Designing a nanobody against an NTF2 family protein

How can a binder grip a surface that mixes oily and aromatic side chains with polar loops and exposed backbone? Burying the oily parts is favorable, but any polar group buried with them needs a new partner to replace water. This is the problem posed by our target, a nuclear transport factor 2 (NTF2) family protein from Alkalibacillus.

Target sequence: MNIVCEESCGNAPRKALLRDFSIALTSGDVDAFQDLAVDDLEWQYVGGDKIVGLDQLRHTIQSKGEDNIQELRLENIITHGKTAAVDGVIHYENETYMFCDVYEFNRADKNGKVTKVKSYLIPVPS

Starting nanobody: QVQLVETGGGLVQPGGSLRLSCTASGFPVIGYTMTWYRQAPGKQRELVAVISAVYNYKNYTDSVRGRFTISRDNTKNMVYLQMNSLKPEDTAVYYCNVGDSDSWGQGTQVTVSS

Backbone model:
């Protein structure tokens, strides 16, 4: 998987955390994200499923079998207090999706952990 | 209402291929984790393949890895299972499912026999 990070990606502690969390999720790297989120993390696919619990999320993404993501492009990382947003583009072999993930943290400082993610994932013409 | 209809099963020789289709209505397949299961006579239903709501990650049970491919077509609201290099032990009724739902359709029979 190729990773492209546009503009000042990771030039602050919270932005670096969000970059690393996004990379871990799209790479299926369970070990990388388990220390960045609370045990009862909620992942909401907007318009679809909600996954409750870090263990359940791990089971959902803990596959190293078939890697179908060719490129992750992080375009904007925006932070404010206990909230943040990351948007970008995911390139699959034959499909392209744009996304915006809205994050909530349990603390506003650099030691905060992710408690909720709302994920907007939208297919776009290739 | 939520409905899942499996098609594409049939009789095929060992080494052959089939593509199963799952037509979904009442919800968008892109927004949900979709799963293929199979049940052979006298055995418990087992997971075969999954395509995740989280960034479309795909996973397979070990016995089919490298031979089967799960995919979805969001414009047709369908999920597919491409089955290559079929073996007699792949003979089963195949079912698609949304999330971990307890609701099962009739499935589609796959028979691999010479």
């Amino acid at each position: 998987m190729n990773i492209v990070c546009e503009e000042s990606c990771g030039n602050a502690p919270r932005k670096a955390l969000l970059r690393d969390f996004s990379i871990a999720l799209t790479s299926g790297d369970v070990d990388a994200f388990q220390d960045l989120a609370v045990d009862d993390l909620e992942w909401q696919y907007v318009g679809g499923d909600k996954i409750v619990g870090l263990d359940q999320l791990r089971h959902t993404i803990q596959s190293k079998g078939e890697d179908n993501i060719q490129e992750l492009r992080l375009e904007n990382i925006i932070t404010h207090g206990k909230t943040a947003a990351v948007d970008g583009v995911i390139h699959y072999e034959n499909e392209t999706y744009m996304f915006c993930d809205v994050y909530e943290f349990n603390r506003a400082d650099k030691n905060g952990k992710v408690t909720k993610v709302k994920s907007y994932l939208i297919p776009v013409p290739s | 209402q939520v409905q899942l209809v499996e098609t594409g099963g049939g009789l095929v020789q060992p080494g052959g291929s089939l593509r199963l289709s799952c037509t979904a209505s009442g919800f968008p397949v892109i927004g949900y984790t979709m799963t293929w299961y199979r049940q052979a006579p006298g055995k418990q239903r087992e997971l075969v393949a999954v395509i995740s709501a989280v960034y479309n990650y795909k996973n397979y049970t070990d016995s089919v890895r490298g031979r089967f491919t799960i995919s979805r077509d969001n414009t047709k609201n369908m999920v597919y299972l491409q089955m290559n290099s079929l073996k007699p032990e792949d003979t089963a009724v195949y079912y698609c499912n949304v999330g971990d739902s307890d609701s099962w359709g009739q499935g589609t029979q796959v028979t691999v026999s010479s």

All structures and changes in binding described here are computed, and none has been checked by experiment. Numbering runs sequentially along each chain, without an antibody scheme. Substitutions are always in the nanobody, and each design is compared with its parent, the best design so far.

1. What does Ala53 to Val do in CDR2, the second binding loop? Prediction: the design ranks better and becomes the parent. The starting nanobody has no reliable placement on the target, whereas Val53 now rests against target Trp43 and Tyr45. Its two extra methyl groups probably give these aromatic rings more nonpolar surface to meet.

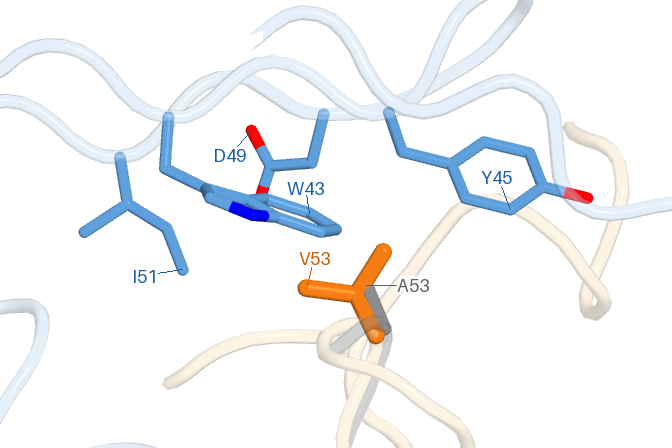
Ala53 to Val near target Trp43 and Tyr45, with the old side chain gray, the new one orange and target residues blue. Dashes in these pictures mark polar contacts in a single prediction; only those that persist from model to model count as bonds in the text.

2. What about Tyr32 to Phe, in CDR1? Prediction: the ranking is about level, and the parent stays. Either ring lies against target Gly48 and Asp49, which suggests the hydroxyl adds little. Elsewhere, binder Tyr57 gains a hydrogen bond to the backbone of target Leu25, without evident benefit.

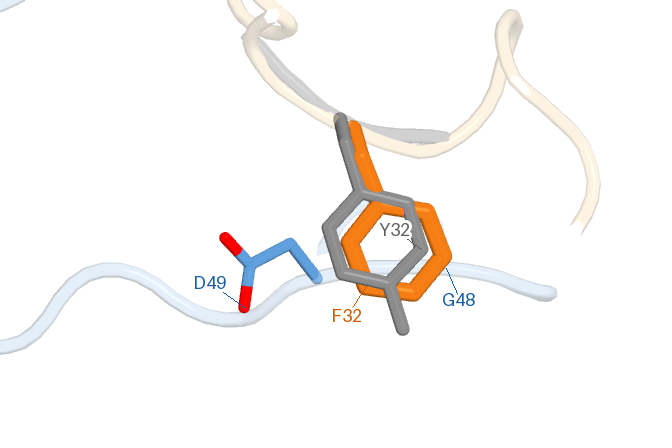
Tyr32 to Phe beside target Gly48 and Asp49.

3. How do Val54 to Tyr and Tyr57 to Ser fare together in CDR2? Prediction: they rank far worse, with no dependable binding pose. In the parent, Val54 touches target Trp43 and Ile61, while Tyr57 covers target Ser27, Gly28, Ile61 and Ser63. Crowding at 54 or lost surface at 57 could be responsible.

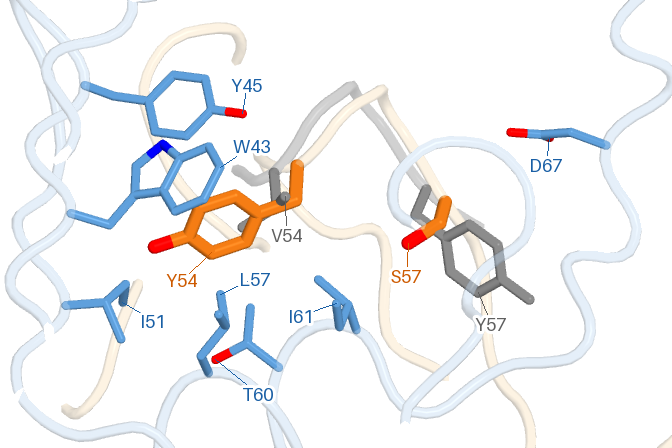
Val54 to Tyr and Tyr57 to Ser, with target Trp43, Tyr45 and Ile61.

4. What follows from Tyr55 to Ile with Asn56 to Thr? Prediction: a far worse ranking and an uncertain placement. Binder Tyr55 had contacted target Leu25, Thr26, Ile90 and Leu121 and hydrogen-bonded to target Asp101, while Asn56 bonded to target Tyr97. Isoleucine keeps the oily character but lacks the reach and hydroxyl, though either CDR2 substitution may be at fault.

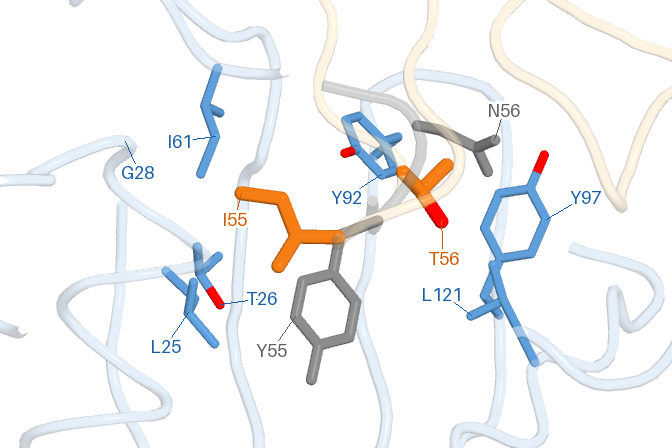
Tyr55 to Ile and Asn56 to Thr, with target Leu25, Thr26, Tyr92 and Tyr97.

5. Suppose Tyr57 to Arg is paired with Gly99 to Tyr, in CDR3? Prediction: this design ranks better, and both substitutions carry forward. Arg57 keeps the contacts with target Ser27 and Gly28 and adds a hydrogen bond to the backbone of target Thr26, a natural role for a long, flexible donor. Tyr99 grazes target Gln56, His59 and Thr60, where glycine made no lasting contact. Binder Lys58 also gains a backbone hydrogen bond to target Asn68. The credit cannot be divided.

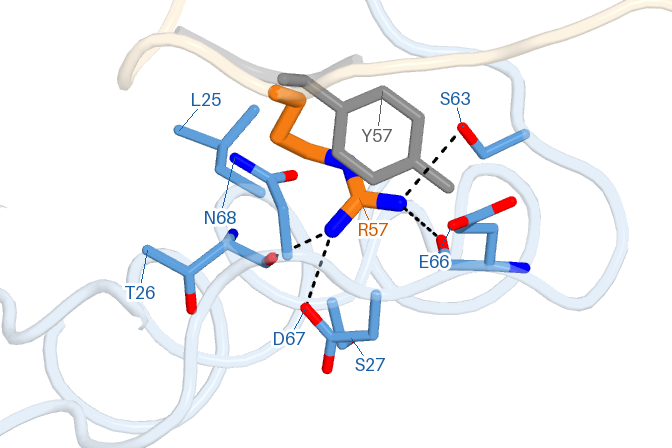
Tyr57 to Arg near target Thr26, Ser27 and Asp67.

6. Where do Arg57 to Tyr and Tyr99 to Glu lead? Prediction: the result ranks far worse. No reliable pose remains to support the bond to target Thr26 or the light contacts around target His59. Design 1 has a clear pose and differs from this one only by its Gly99, so glutamate seems unwelcome at 99, at least alongside Tyr57.

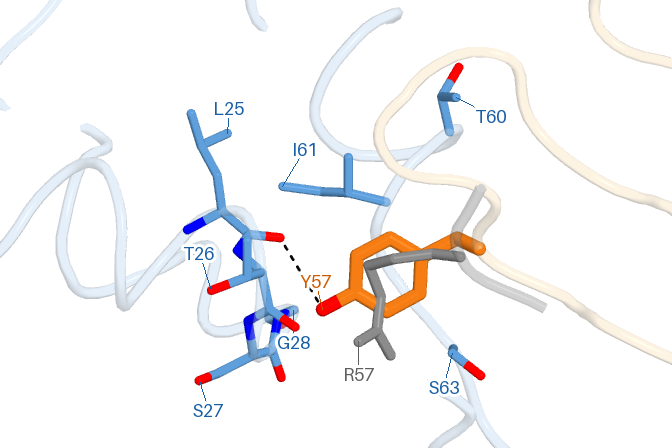
Arg57 to Tyr near target Thr26, Ser27 and Gly28.

7. What is the effect of Ser52 to Met with Val54 to Leu, both in CDR2? Prediction: the pair ranks far worse and cannot be placed with confidence. Ser52 had hydrogen-bonded to the backbone of target Thr60, and Val54 had nestled against target Trp43 and Ile61. Both replacements are larger, so space may be limiting.

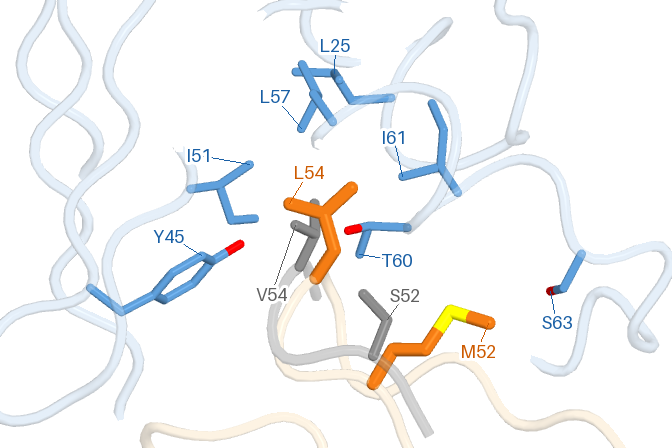
Ser52 to Met and Val54 to Leu, with target Tyr45, Thr60 and Ile61.

8. How does Tyr32 to Ile combine with Tyr55 to Thr? Prediction: the ranking is far worse, and the pose becomes unclear. One ring had covered target Gly48 and Asp49, and the other had reached target Leu25, Ile90 and Asp101. Short, branched side chains probably cannot span the same surfaces, but the two losses are not separable.

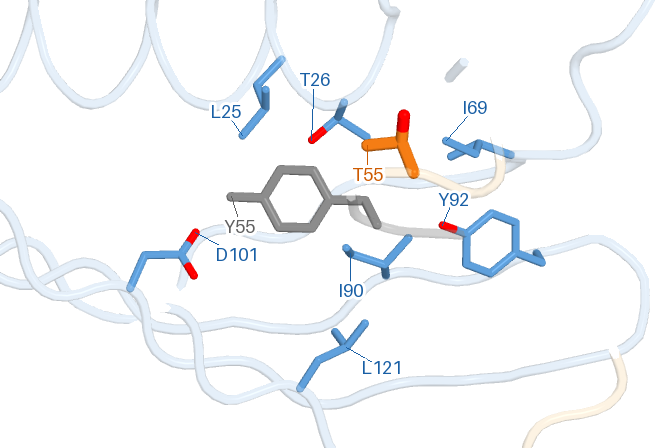
Tyr55 to Thr among target Leu25, Ile90 and Asp101.

9. And Ser52 to Lys with Asn59 to Gln? Prediction: this design ranks far worse, lacking a credible pose. Binder Asn59 had only brushed target Gln62 and Lys64, and glutamine is a mild change. Suspicion therefore leans toward the long, charged lysine replacing a small serine beside the backbone of target Thr60.

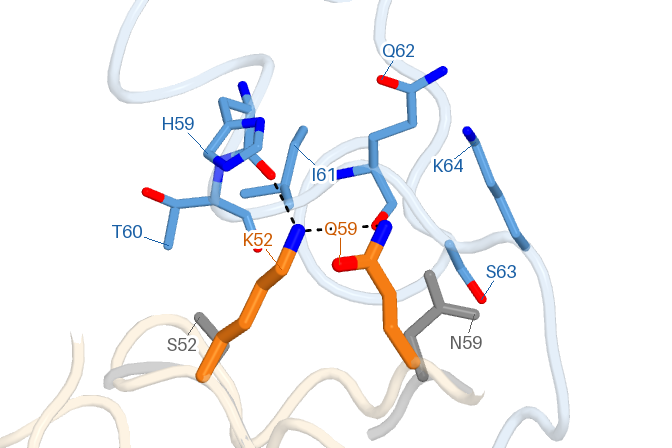
Ser52 to Lys and Asn59 to Gln, with target Thr60, Gln62 and Lys64.

10. What comes of Thr33 to Met, in CDR1, with Ser52 to Glu? Prediction: they rank far worse. Met33 lies against target Thr60 and Gln62, where threonine only skimmed Thr60, and Glu52 bonds to the backbone of target Gln62 instead of Thr60. The nanobody shifts, and CDR1 loses contacts with target Gly48, Asp49 and Pro123. The local gains apparently cost too much elsewhere.

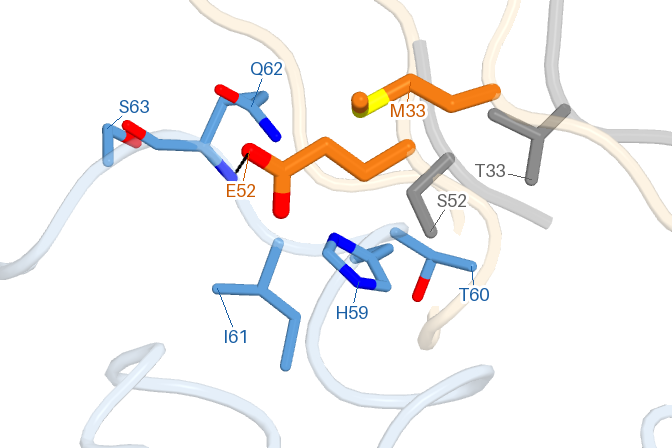
Thr33 to Met and Ser52 to Glu, with target Thr60 and Gln62.

11. How do Val53 to Gly and Arg57 to Ile compare with the parent? Prediction: they rank far worse, leaving the placement in doubt. Glycine has no side chain to lay against target Tyr45, and isoleucine cannot donate arginine's hydrogen bond to target Thr26. Either loss might suffice.

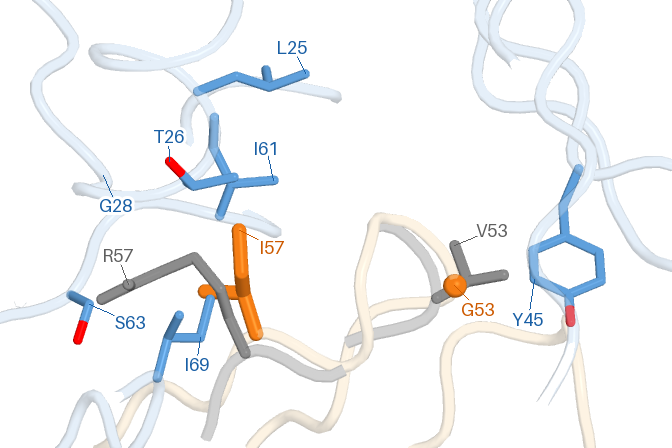
Val53 to Gly and Arg57 to Ile, with target Thr26, Gly28 and Tyr45.

12. What happens with Ser52 to Asp and Asn59 to Ala? Prediction: the design ranks worse. Asp52 makes only glancing contact with target Thr60 and Ile61 and loses serine's bond to the backbone, while Ala59, like asparagine, hardly engages the target. Binder Asn74 also loses its hydrogen bond to target Tyr97. A poorly partnered carboxylate may be part of the cost.

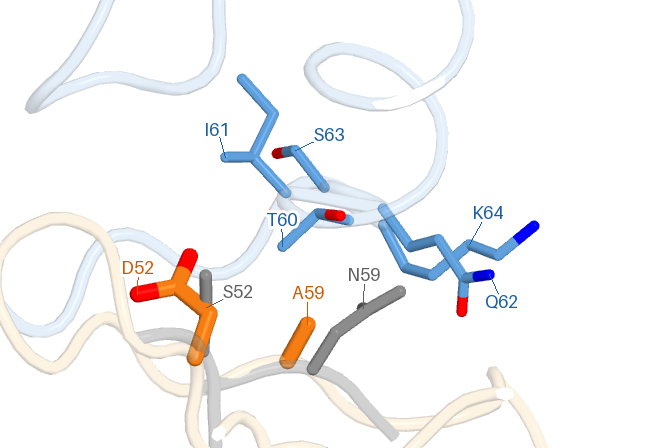
Ser52 to Asp and Asn59 to Ala, with target Thr60, Ile61 and Gln62.

13. Consider Tyr55 to Gly with Arg57 to Tyr: what changes? Prediction: the ranking is far worse, and no pose is trustworthy. Glycine gives up the ring that met target Leu25, Thr26 and Ile90, and arginine's bond to Thr26 goes too. Since Tyr57 is compatible with a clear pose in design 1, the missing ring is the stronger suspect.

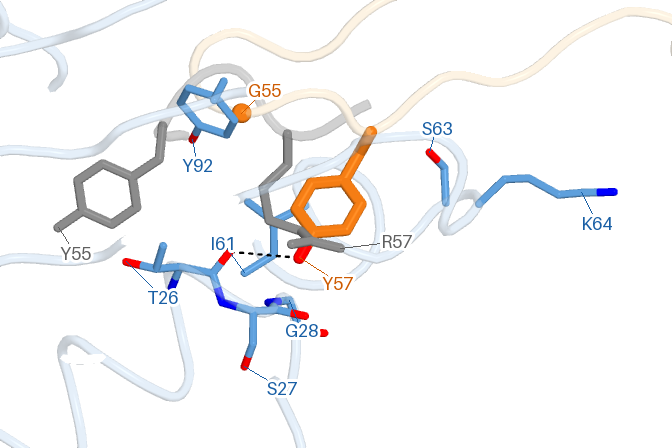
Tyr55 to Gly and Arg57 to Tyr, with target Thr26, Ser27 and Tyr92.

14. What do Val54 to Ala and Tyr55 to His bring? Prediction: the design ranks about the same, so the parent is kept. Ala54 trades target Trp43 and Ile61 for Tyr45 and makes a backbone hydrogen bond to target Tyr92. His55 touches target Thr26 and Ile69, without tyrosine's bond to Asp101. That bond thus seems dispensable, and keeping a ring may be what lets the loop adjust.

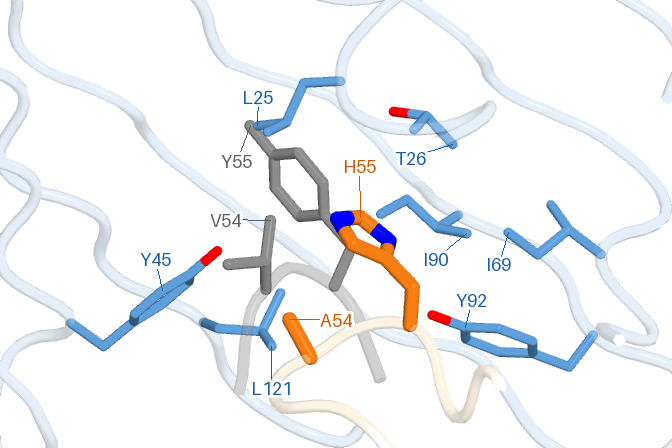
Val54 to Ala and Tyr55 to His, with target Thr26, Tyr45, Ile69 and Tyr92.

15. What does Arg57 to Ile do alone? Prediction: it ranks far worse. Isoleucine touches target Thr26 but loses the hydrogen bond to its backbone and the contacts with target Ser27 and Gly28. With no second substitution to blame, this suggests that a short, nonpolar side chain suits this polar edge poorly.

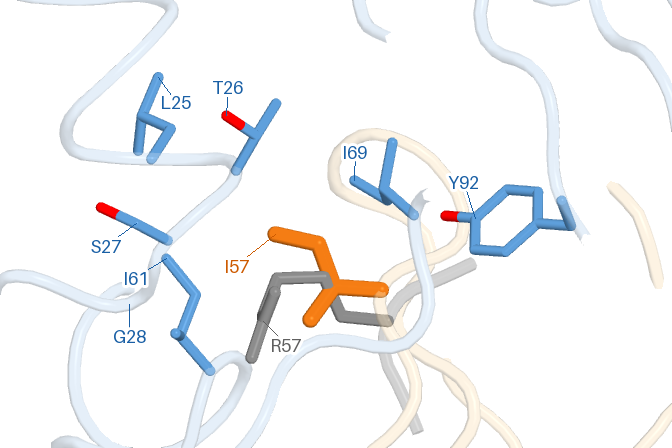
Arg57 to Ile beside target Thr26, Ser27 and Gly28.

16. How does Gly31 to Ile, in CDR1, fare with Lys58 to Arg, in CDR2? Prediction: the design ranks far better, and both substitutions are kept. Ile31 retains glycine's backbone hydrogen bond with target Asp49 and adds contacts with target Gly47, Gly48 and Leu121. Arg58 leaves target Asn68, forms a salt bridge with target Glu66, and hydrogen-bonds to the backbones of Glu66 and Asp67. Added nonpolar burial and charge pairing plausibly outweigh the lost bonds, including those from binder Ser52 to target Thr60 and binder Tyr55 to target Asp101. Neither substitution is tested alone.

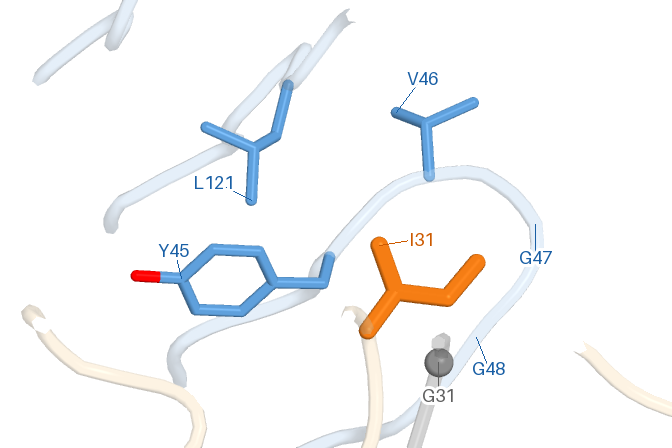
Gly31 to Ile near target Gly47, Gly48 and Leu121.

Design 16 is the best overall. It carries Ile31, Val53, Arg57, Arg58 and Tyr99, has a confidently modelled interface, and ranks far better than the start.

Final nanobody: QVQLVETGGGLVQPGGSLRLSCTASGFPVIIYTMTWYRQAPGKQRELVAVISVVYNRRNYTDSVRGRFTISRDNTKNMVYLQMNSLKPEDTAVYYCNVYDSDSWGQGTQVTVSS

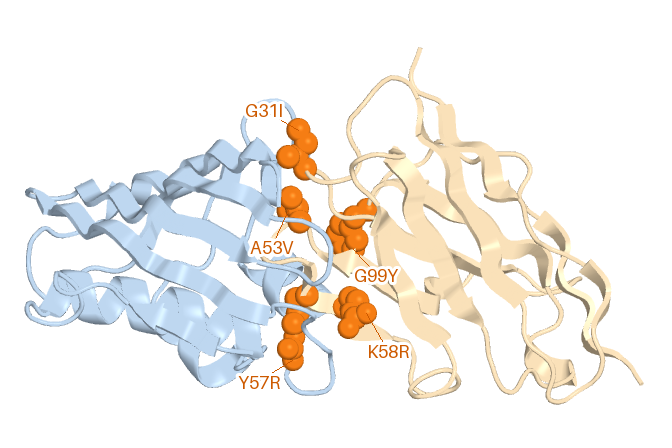
The final complex, with the target pale blue, the nanobody pale orange and side chains that differ from the start as orange spheres.

So what does this target want? The predictions favor a CDR2 with a compact nonpolar core: valine at 53 against target Tyr45, valine or perhaps alanine at 54, and a ring at 55 near target Thr26 and Ile69. Beside that core they favor arginines at 57 and 58, which in the final model donate hydrogen bonds to the target's backbone and pair with target Asp67 and Glu66, respectively. In CDR1, the favored arrangement is Ile31 and an aromatic residue at 32, lying along target Gly48 and Asp49 with backbone hydrogen bonds intact. Tyr99 adds a CDR3 contact around target His59.

The clearest thing to avoid is isoleucine at 57. Larger or charged residues at 52, extra bulk at 54, loss of the ring at 55 and glutamate at 99 are also disfavored, although the evidence for these comes from paired substitutions.